Q: What chemical problem does this site on the HTH-type transcriptional regulator MmpR5 pose for a nanobody?

A: It places hydrophobic side chains from helices and strands beside positively charged arginines and lysines, so a binder faces both greasy and charged surfaces. All structures and binding outcomes here are computed, not measured.

Q: The target sequence is: MEAPVKKELIEALGMHFENLYKMPPLATRIYAMLILTGSEGQTFEELMEATEASKSSVSTSINLLLQTQKIEYFTKPGDRKRHFRKNVNYLKNRLVNYTQQANKELKLFELTCAFMKQNHQASYIKNEKLTTIYRDYLKAIKLLMETTINKLDEIN

The starting nanobody is: QLQLVETGGGLVKPGGSLRLSCVVSGFSVSNLFLAWVRQAPGKELEWVSSIDGIKGDTYYEDSVKGRFTISTDNAKNTLYLQMSSLKPEDTAVYYCAREDLVTPEIVYWGQGTQVTVSS

This is the structural model for those sequences.
Amino acid sequence: MEAPVKKELIEALGMHFENLYKMPPLATRIYAMLILTGSEGQTFEELMEATEASKSSVSTSINLLLQTQKIEYFTKPGDRKRHFRKNVNYLKNRLVNYTQQANKELKLFELTCAFMKQNHQASYIKNEKLTTIYRDYLKAIKLLMETTINKLDEIN
Amino acid sequence: QLQLVETGGGLVKPGGSLRLSCVVSGFSVSNLFLAWVRQAPGKELEWVSSIDGIKGDTYYEDSVKGRFTISTDNAKNTLYLQMSSLKPEDTAVYYCAREDLVTPEIVYWGQGTQVTVSS
């Protein structure tokens, strides 16, 4: 697959993050910029220049990203200017969140099946193949995410 | 509501030492970026020192490096500035201040405490 131009990738990621995280457009583009910048990060002034947005809107966006733990701040030796970069665990944190959601859905799905088996047995039997397929899907996706998290933990 | 109350100012001879205290109310010092700023007579406000209350990192203006030490005491929720080797040019009103994390600006400060370095 051909590598995209950085500007186009920022926009594509930004639009995706708007939908995924329900975040304002500027915040998602700053997040995309910081993902693509790497460990050196960027200062507030560099983000102001890159976005050409107002001081207040950039500040609000950075604070939102910090509060939701999508980014972190750091300083370099001898310099009190704060740099912002993506949280080093952002991929793992995303999977941990999805695993928790899958666990809750599986538990509620099992309780729903038990209720239907007890109270609406004919309907339960009619749909038993469907519920088995969906249960197996939930268990498989949960296991895949847990396995992936373990592999990520083995790096460093 | 955030409150910053400075104490510890006074008259001191050149070469002397003084410790300023700032009692913080409404927020924990361990969650704030805090600073000391000063204003000498007829001069603009000057940044002196900052501390990242979260990570513990400290920063100093060049003219005070090696002479001043900024610190916090989480139990007393207090910010300190230990000043030593004081010079007449350190004479100023010293303010305890809160820095904004993102825009590295002073967003709130107290009423100040006078430090006078004179023979």

Numbering each chain sequentially, without an antibody scheme, how do they meet?

A: The binder's CDR3 reaches the target's helices around Phe44 and Lys55, along with loop residues Arg80 and Arg82. CDR1 and CDR2 gather around Tyr73, on a target strand. Each variant is compared with the parent, the best design so far.

Q: What happens with K55Y in CDR2 and V102I in CDR3?

A: The pair is predicted to weaken binding greatly. In the parent, binder Lys55 hydrogen-bonds to the backbone of target Tyr73, while Val102 nestles among target Phe44, Ser59, Ile62 and Phe84. The variant has no reliable pose, so neither mutation can be singled out.

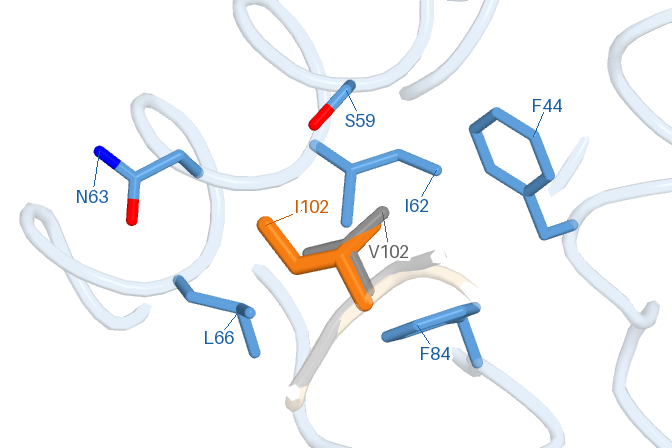
V102I is shown with the old side chain gray, the new one orange, and target residues including Phe44 and Phe84 blue. Throughout, dashed lines are the polar contacts of just the one model drawn; the description keeps to bonds found in a majority of the models.

Q: And Y59F in CDR2 with V102Y?

A: This variant underperforms in silico. Without its hydroxyl, binder residue 59 loses a hydrogen bond to target Thr75. Tyr102 keeps valine's other contacts but misses target Phe84, perhaps because the ring fits less deeply.

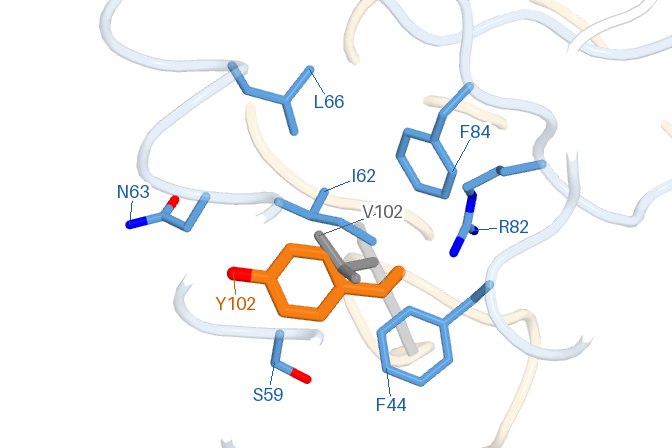
V102Y is shown with target Phe44, Ile62 and Phe84.

Q: What about L101Y and V102G, both in CDR3?

A: The calculation strongly disfavors them. Binder Leu101 normally lies against target Leu66, Tyr73 and Arg82. No dependable pose emerges, though enlarging one side chain and deleting its neighbor plausibly spoils the hydrophobic fit.

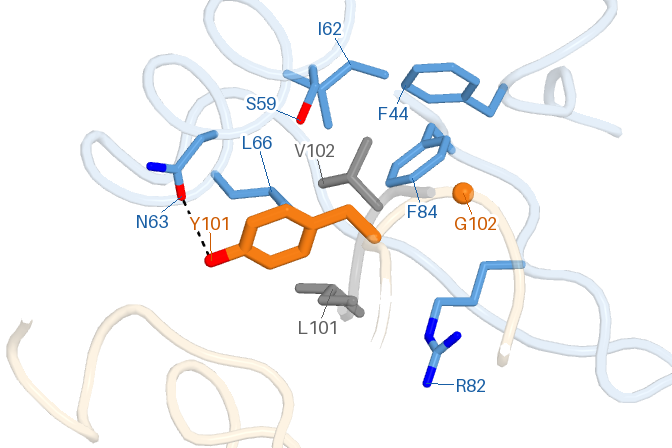
L101Y and V102G are shown with target Phe44, Leu66 and Arg82.

Q: How does L101Q fare alone?

A: It is inferior by the score. Its pose is uncertain, but glutamine is polar and close to leucine in size, suggesting that this position needs hydrophobicity.

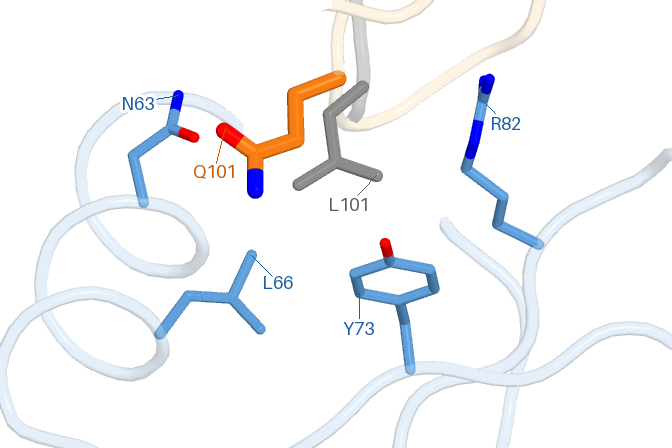
L101Q is shown with target Leu66, Tyr73 and Arg82.

Q: And Y59T with L101G?

A: Binding is predicted to weaken. Both mutations shrink side chains that touch the target, including the ring that rests on target Thr75 and Arg80. Lost packing is a likely cause, with no trustworthy pose to confirm it.

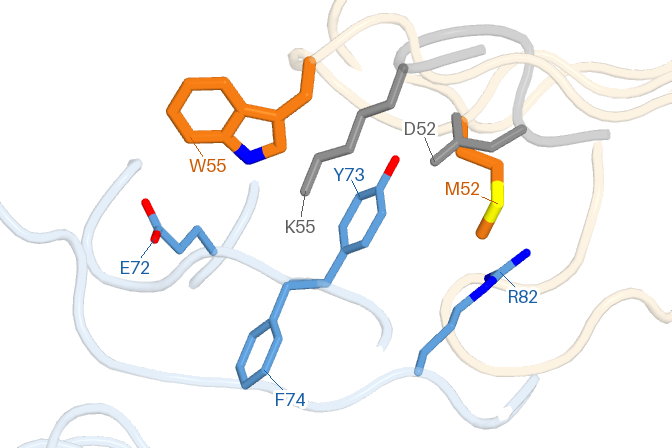
D52M and K55W are shown with target Tyr73 and Arg82.

Q: Taking the CDR2 pair D52M and K55W, which precedes that variant, what is the outcome?

A: It underperforms badly in silico. Binder Asp52 and Lys55 both touch and hydrogen-bond to target Tyr73. Bulky, greasy replacements may disrupt that arrangement, although the variant cannot be placed reliably. As with Y59T and L101G, the starting design stays the parent.

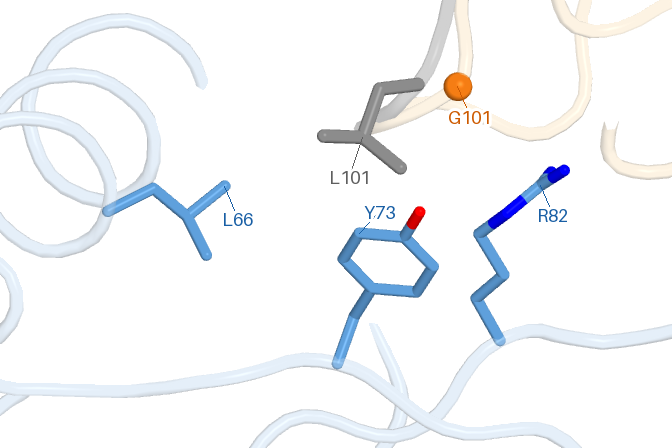
L101G is shown with target Leu66, Tyr73 and Arg82.

Q: What does D57N in CDR2 do?

A: Predicted binding is essentially unchanged, and the mutation is not kept. Either side chain only grazes target Thr75, so this charge seems to matter little.

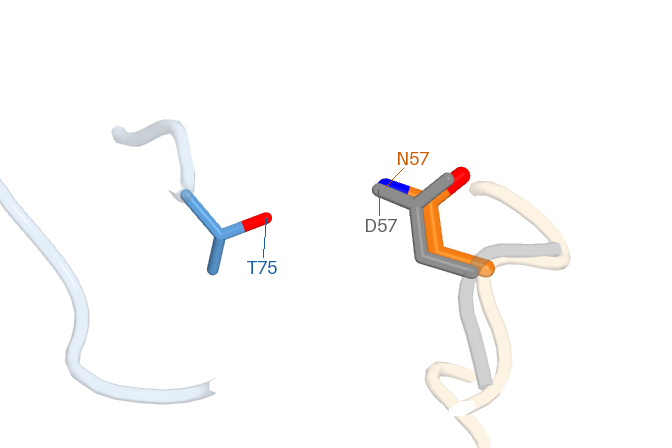
D57N is shown with target Thr75.

Q: And S50Y in CDR2 with T103I in CDR3?

A: The variant is about level by the score, so the parent stays. Tyr50 gains a hydrogen bond to target Arg82, and Ile103 adds target Ser59 to threonine's contacts. Packing lost by binder Tyr59 and Leu101, and binder Glu105 nearing the like-charged target Glu45, may offset those gains.

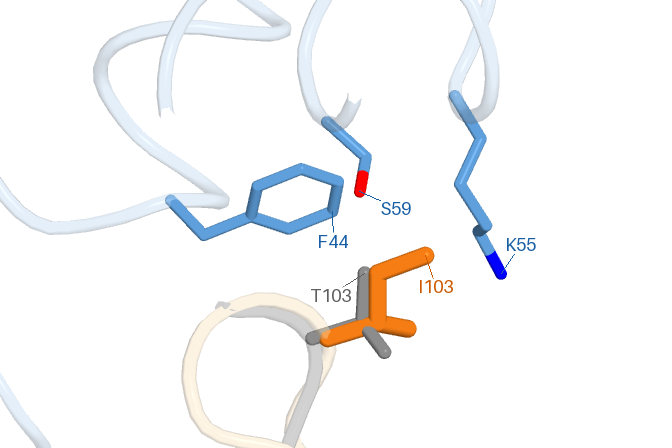
T103I is shown with target Phe44, Lys55 and Ser59.

Q: What about F33I in CDR1 with D52N?

A: The pair is heavily disfavored by the calculation. In the parent, Phe33 leans on target Tyr73 and Arg82, and Asp52 bonds to the same tyrosine. Without a credible pose, the contacts cannot explain the drop.

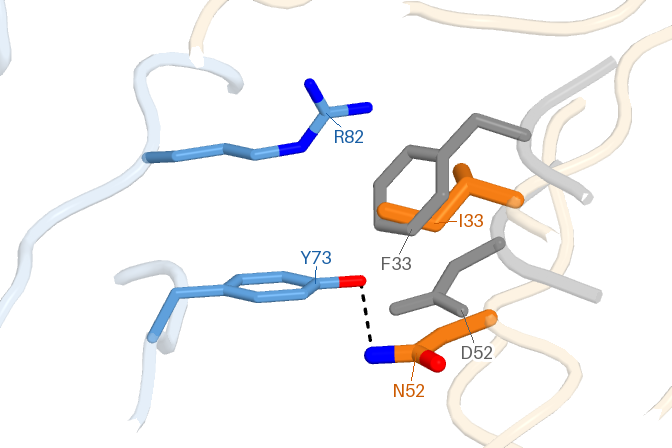
F33I and D52N are shown with target Tyr73 and Arg82.

Q: How about S50Q, with E105Y in CDR3?

A: This variant outperforms in silico and becomes the parent. Where Ser50 hardly reaches target Arg80, the longer Gln50 hydrogen-bonds to its backbone. Tyr105 trades a salt bridge with target Lys55 for packing against it. Elsewhere, binder Tyr59 lets go of target Thr75 and binder Glu99 loses its bridge to target Arg80, so the source of the net gain is unclear.

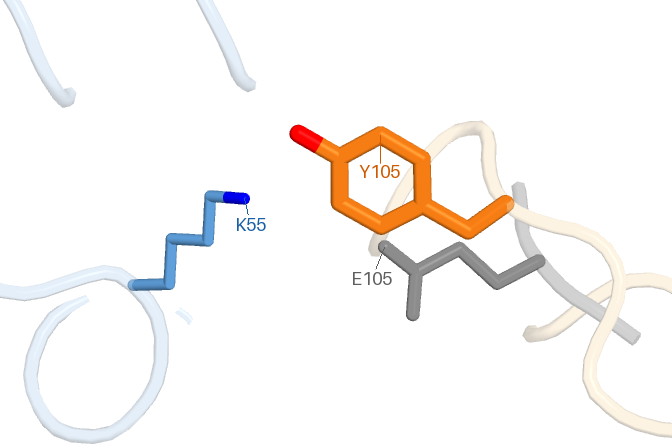
E105Y is shown with target Lys55.

Q: On that parent, what do F33I and the CDR3 mutation P104Q do?

A: They are predicted to strengthen binding, and both carry forward. Ile33 touches target Arg82, as phenylalanine does. Pro104 rests on target Phe44 and Glu45, whereas Gln104 hydrogen-bonds to the backbone of target Arg80 and Arg82, a natural role for an amide beside a loop. Binder Glu99 also regains its Arg80 bridge, and Tyr59 its bond to target Thr75. This polar network may explain the gain, though neither mutation is isolated.

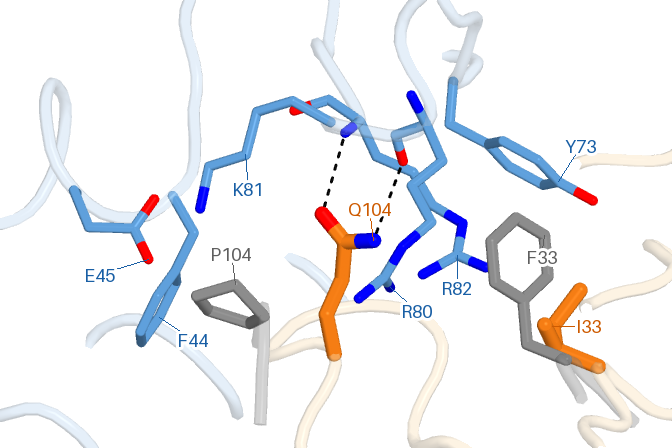
P104Q and F33I are shown with target Phe44, Arg80 and Arg82.

Q: And Y105D?

A: The calculation favors it, making it the new parent. Tyrosine's hydrogen bond and packing with target Lys55 give way to a salt bridge, and binder Thr103 now touches that lysine too. A compact carboxylate appears to suit the positive charge.

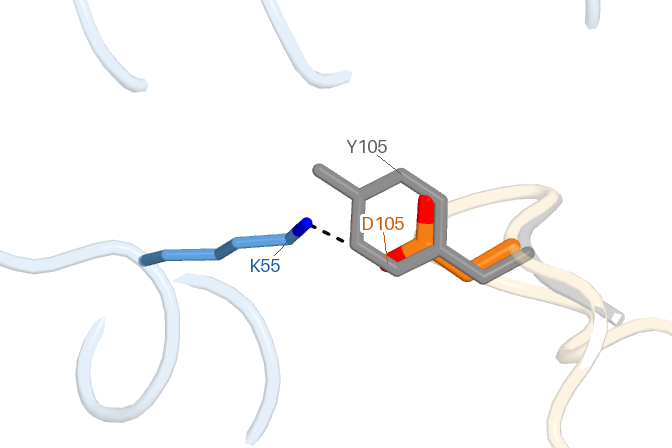
Y105D is shown with target Lys55.

Q: What comes of Q50W with Q104W?

A: The variant is far inferior by the score. Trp50 contacts target Thr75 and Arg80, and Trp104 lies against target Arg80 and Lys81, but Gln104's bonds to the loop backbone disappear. Added bulk seems a poor substitute for them.

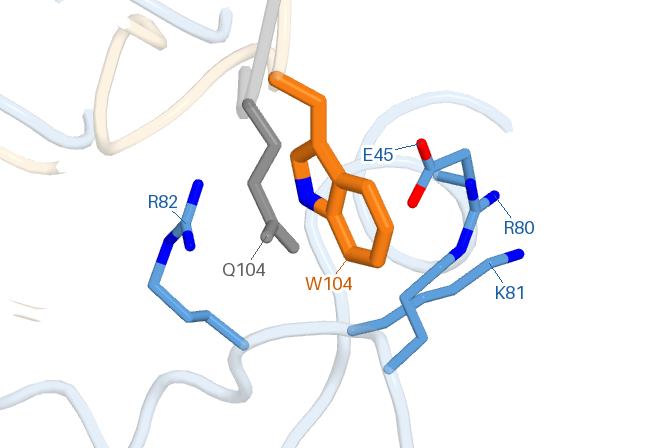
Q104W is shown with target Arg80, Lys81 and Arg82.

Q: And Q104Y alone?

A: It is predicted to weaken binding sharply. Tyrosine keeps a backbone bond to target Arg82 but not to Arg80, and binder Ile33 loses its contact with Arg82. Glutamine's ability to span both backbone sites probably matters.

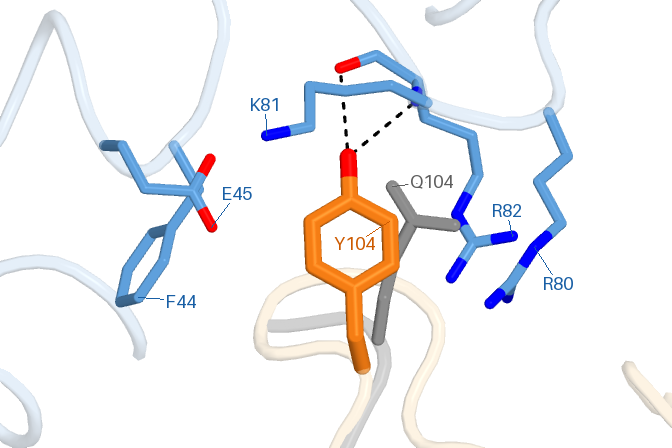
Q104Y is shown with target Arg80, Lys81 and Arg82.

Q: What about L101H with D105G?

A: The pair underperforms severely in silico. His101 only brushes the target, giving up leucine's hold on target Tyr73 and Arg82, while Gly105 cannot bridge to target Lys55. Binder Glu99 also loses its Arg82 bridge. Either mutation could be responsible.

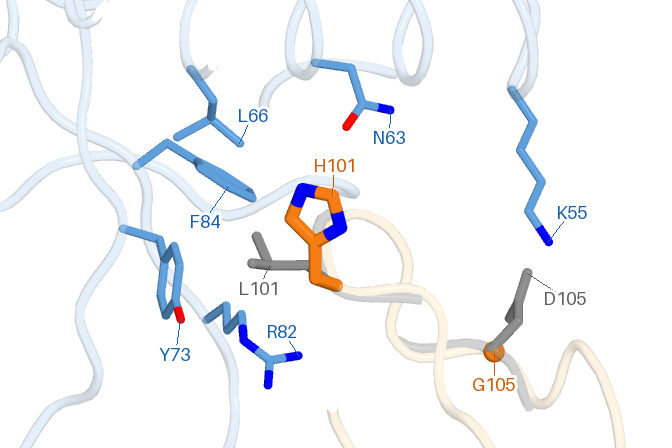
L101H and D105G are shown with target Lys55, Tyr73 and Arg82.

Q: How does D52Y fare?

A: It is strongly disfavored by the calculation. Tyr52 still touches target Tyr73 but hydrogen-bonds to target Arg82 instead, and binder Lys55 stops packing against Tyr73. The new contacts apparently cannot replace the original grip on that strand.

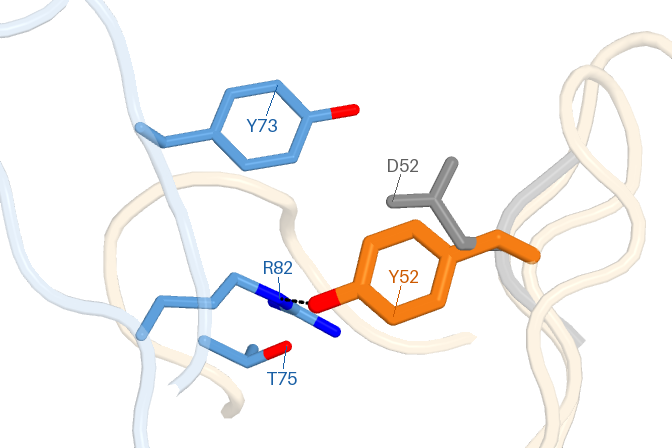
D52Y is shown with target Tyr73, Thr75 and Arg82.

Q: And I33L with L101R?

A: Predicted binding weakens. Leu33 preserves the contact with target Arg82, but Arg101 loses leucine's packing and brings a positive charge beside that arginine, whose salt bridge shifts from binder Glu99 to Asp52. Repulsion and lost hydrophobic contact are plausible causes.

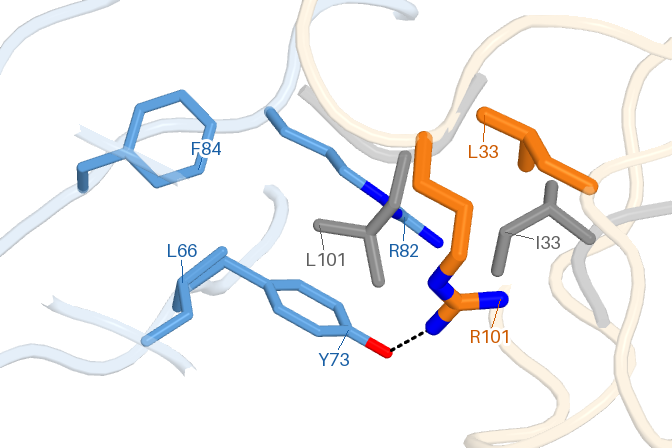
L101R and I33L are shown with target Tyr73 and Arg82.

Q: What about D52N with I54V, also in CDR2?

A: This variant is inferior by the score. Asn52 retains the hydrogen bond to target Tyr73 but not the packing, while binder residue 54 scarcely meets the target either way. Binder Ile33, Gln50 and Tyr59 also lose interactions, hinting that conservative changes here can unsettle their neighbors.

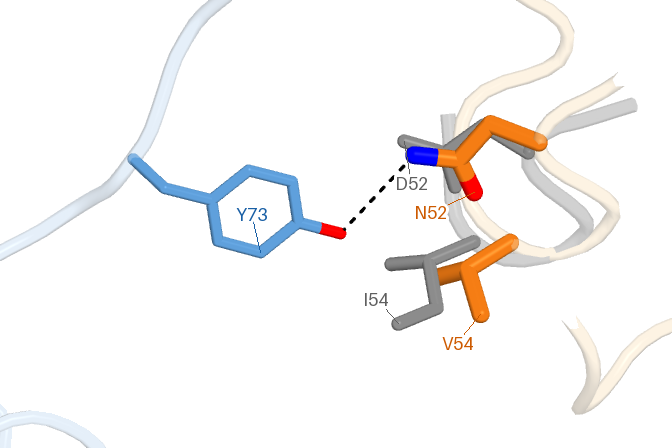
D52N and I54V are shown with target Tyr73.

Q: Which design is best overall?

A: The parent produced by Y105D, which differs from the start by F33I, S50Q, P104Q and E105D. It far outperforms the start in silico, with moderate confidence in its modelled interface. Its sequence is: QLQLVETGGGLVKPGGSLRLSCVVSGFSVSNLILAWVRQAPGKELEWVSQIDGIKGDTYYEDSVKGRFTISTDNAKNTLYLQMSSLKPEDTAVYYCAREDLVTQDIVYWGQGTQVTVSS

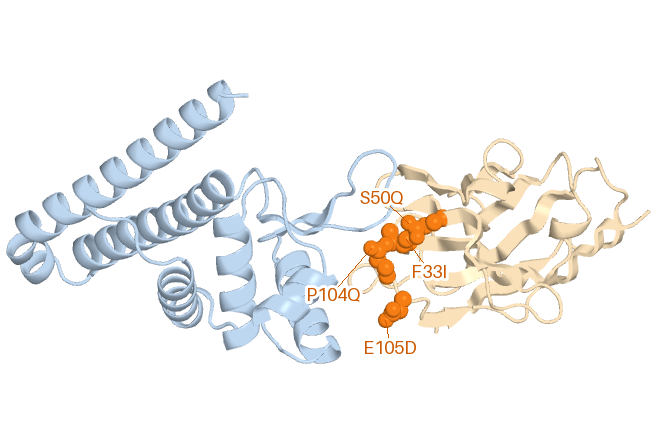
The final complex is shown with the target pale blue, the binder pale orange, and side chains that differ from the start as orange spheres.

Q: What does this target want from a binder?

A: The predictions favor aliphatic side chains in CDR3: Leu101 against target Tyr73 and Arg82, and Val102 among target Phe44, Ile62 and Phe84. They favor acids facing the positive charges, with Glu99 at target Arg80 and Arg82, and Asp105 at target Lys55. Binder Gln50 and Gln104 supply amides to the arginine loop, supported by binder Ile33, Trp47 and Tyr59, while binder Asp52 and Lys55 hold target Tyr73.

In the binder, the predictions argue against aromatic rings at 52 or 104 and polar or positive side chains at 101. Resizing Val102 also looks unfavorable, although that evidence comes only from paired mutations.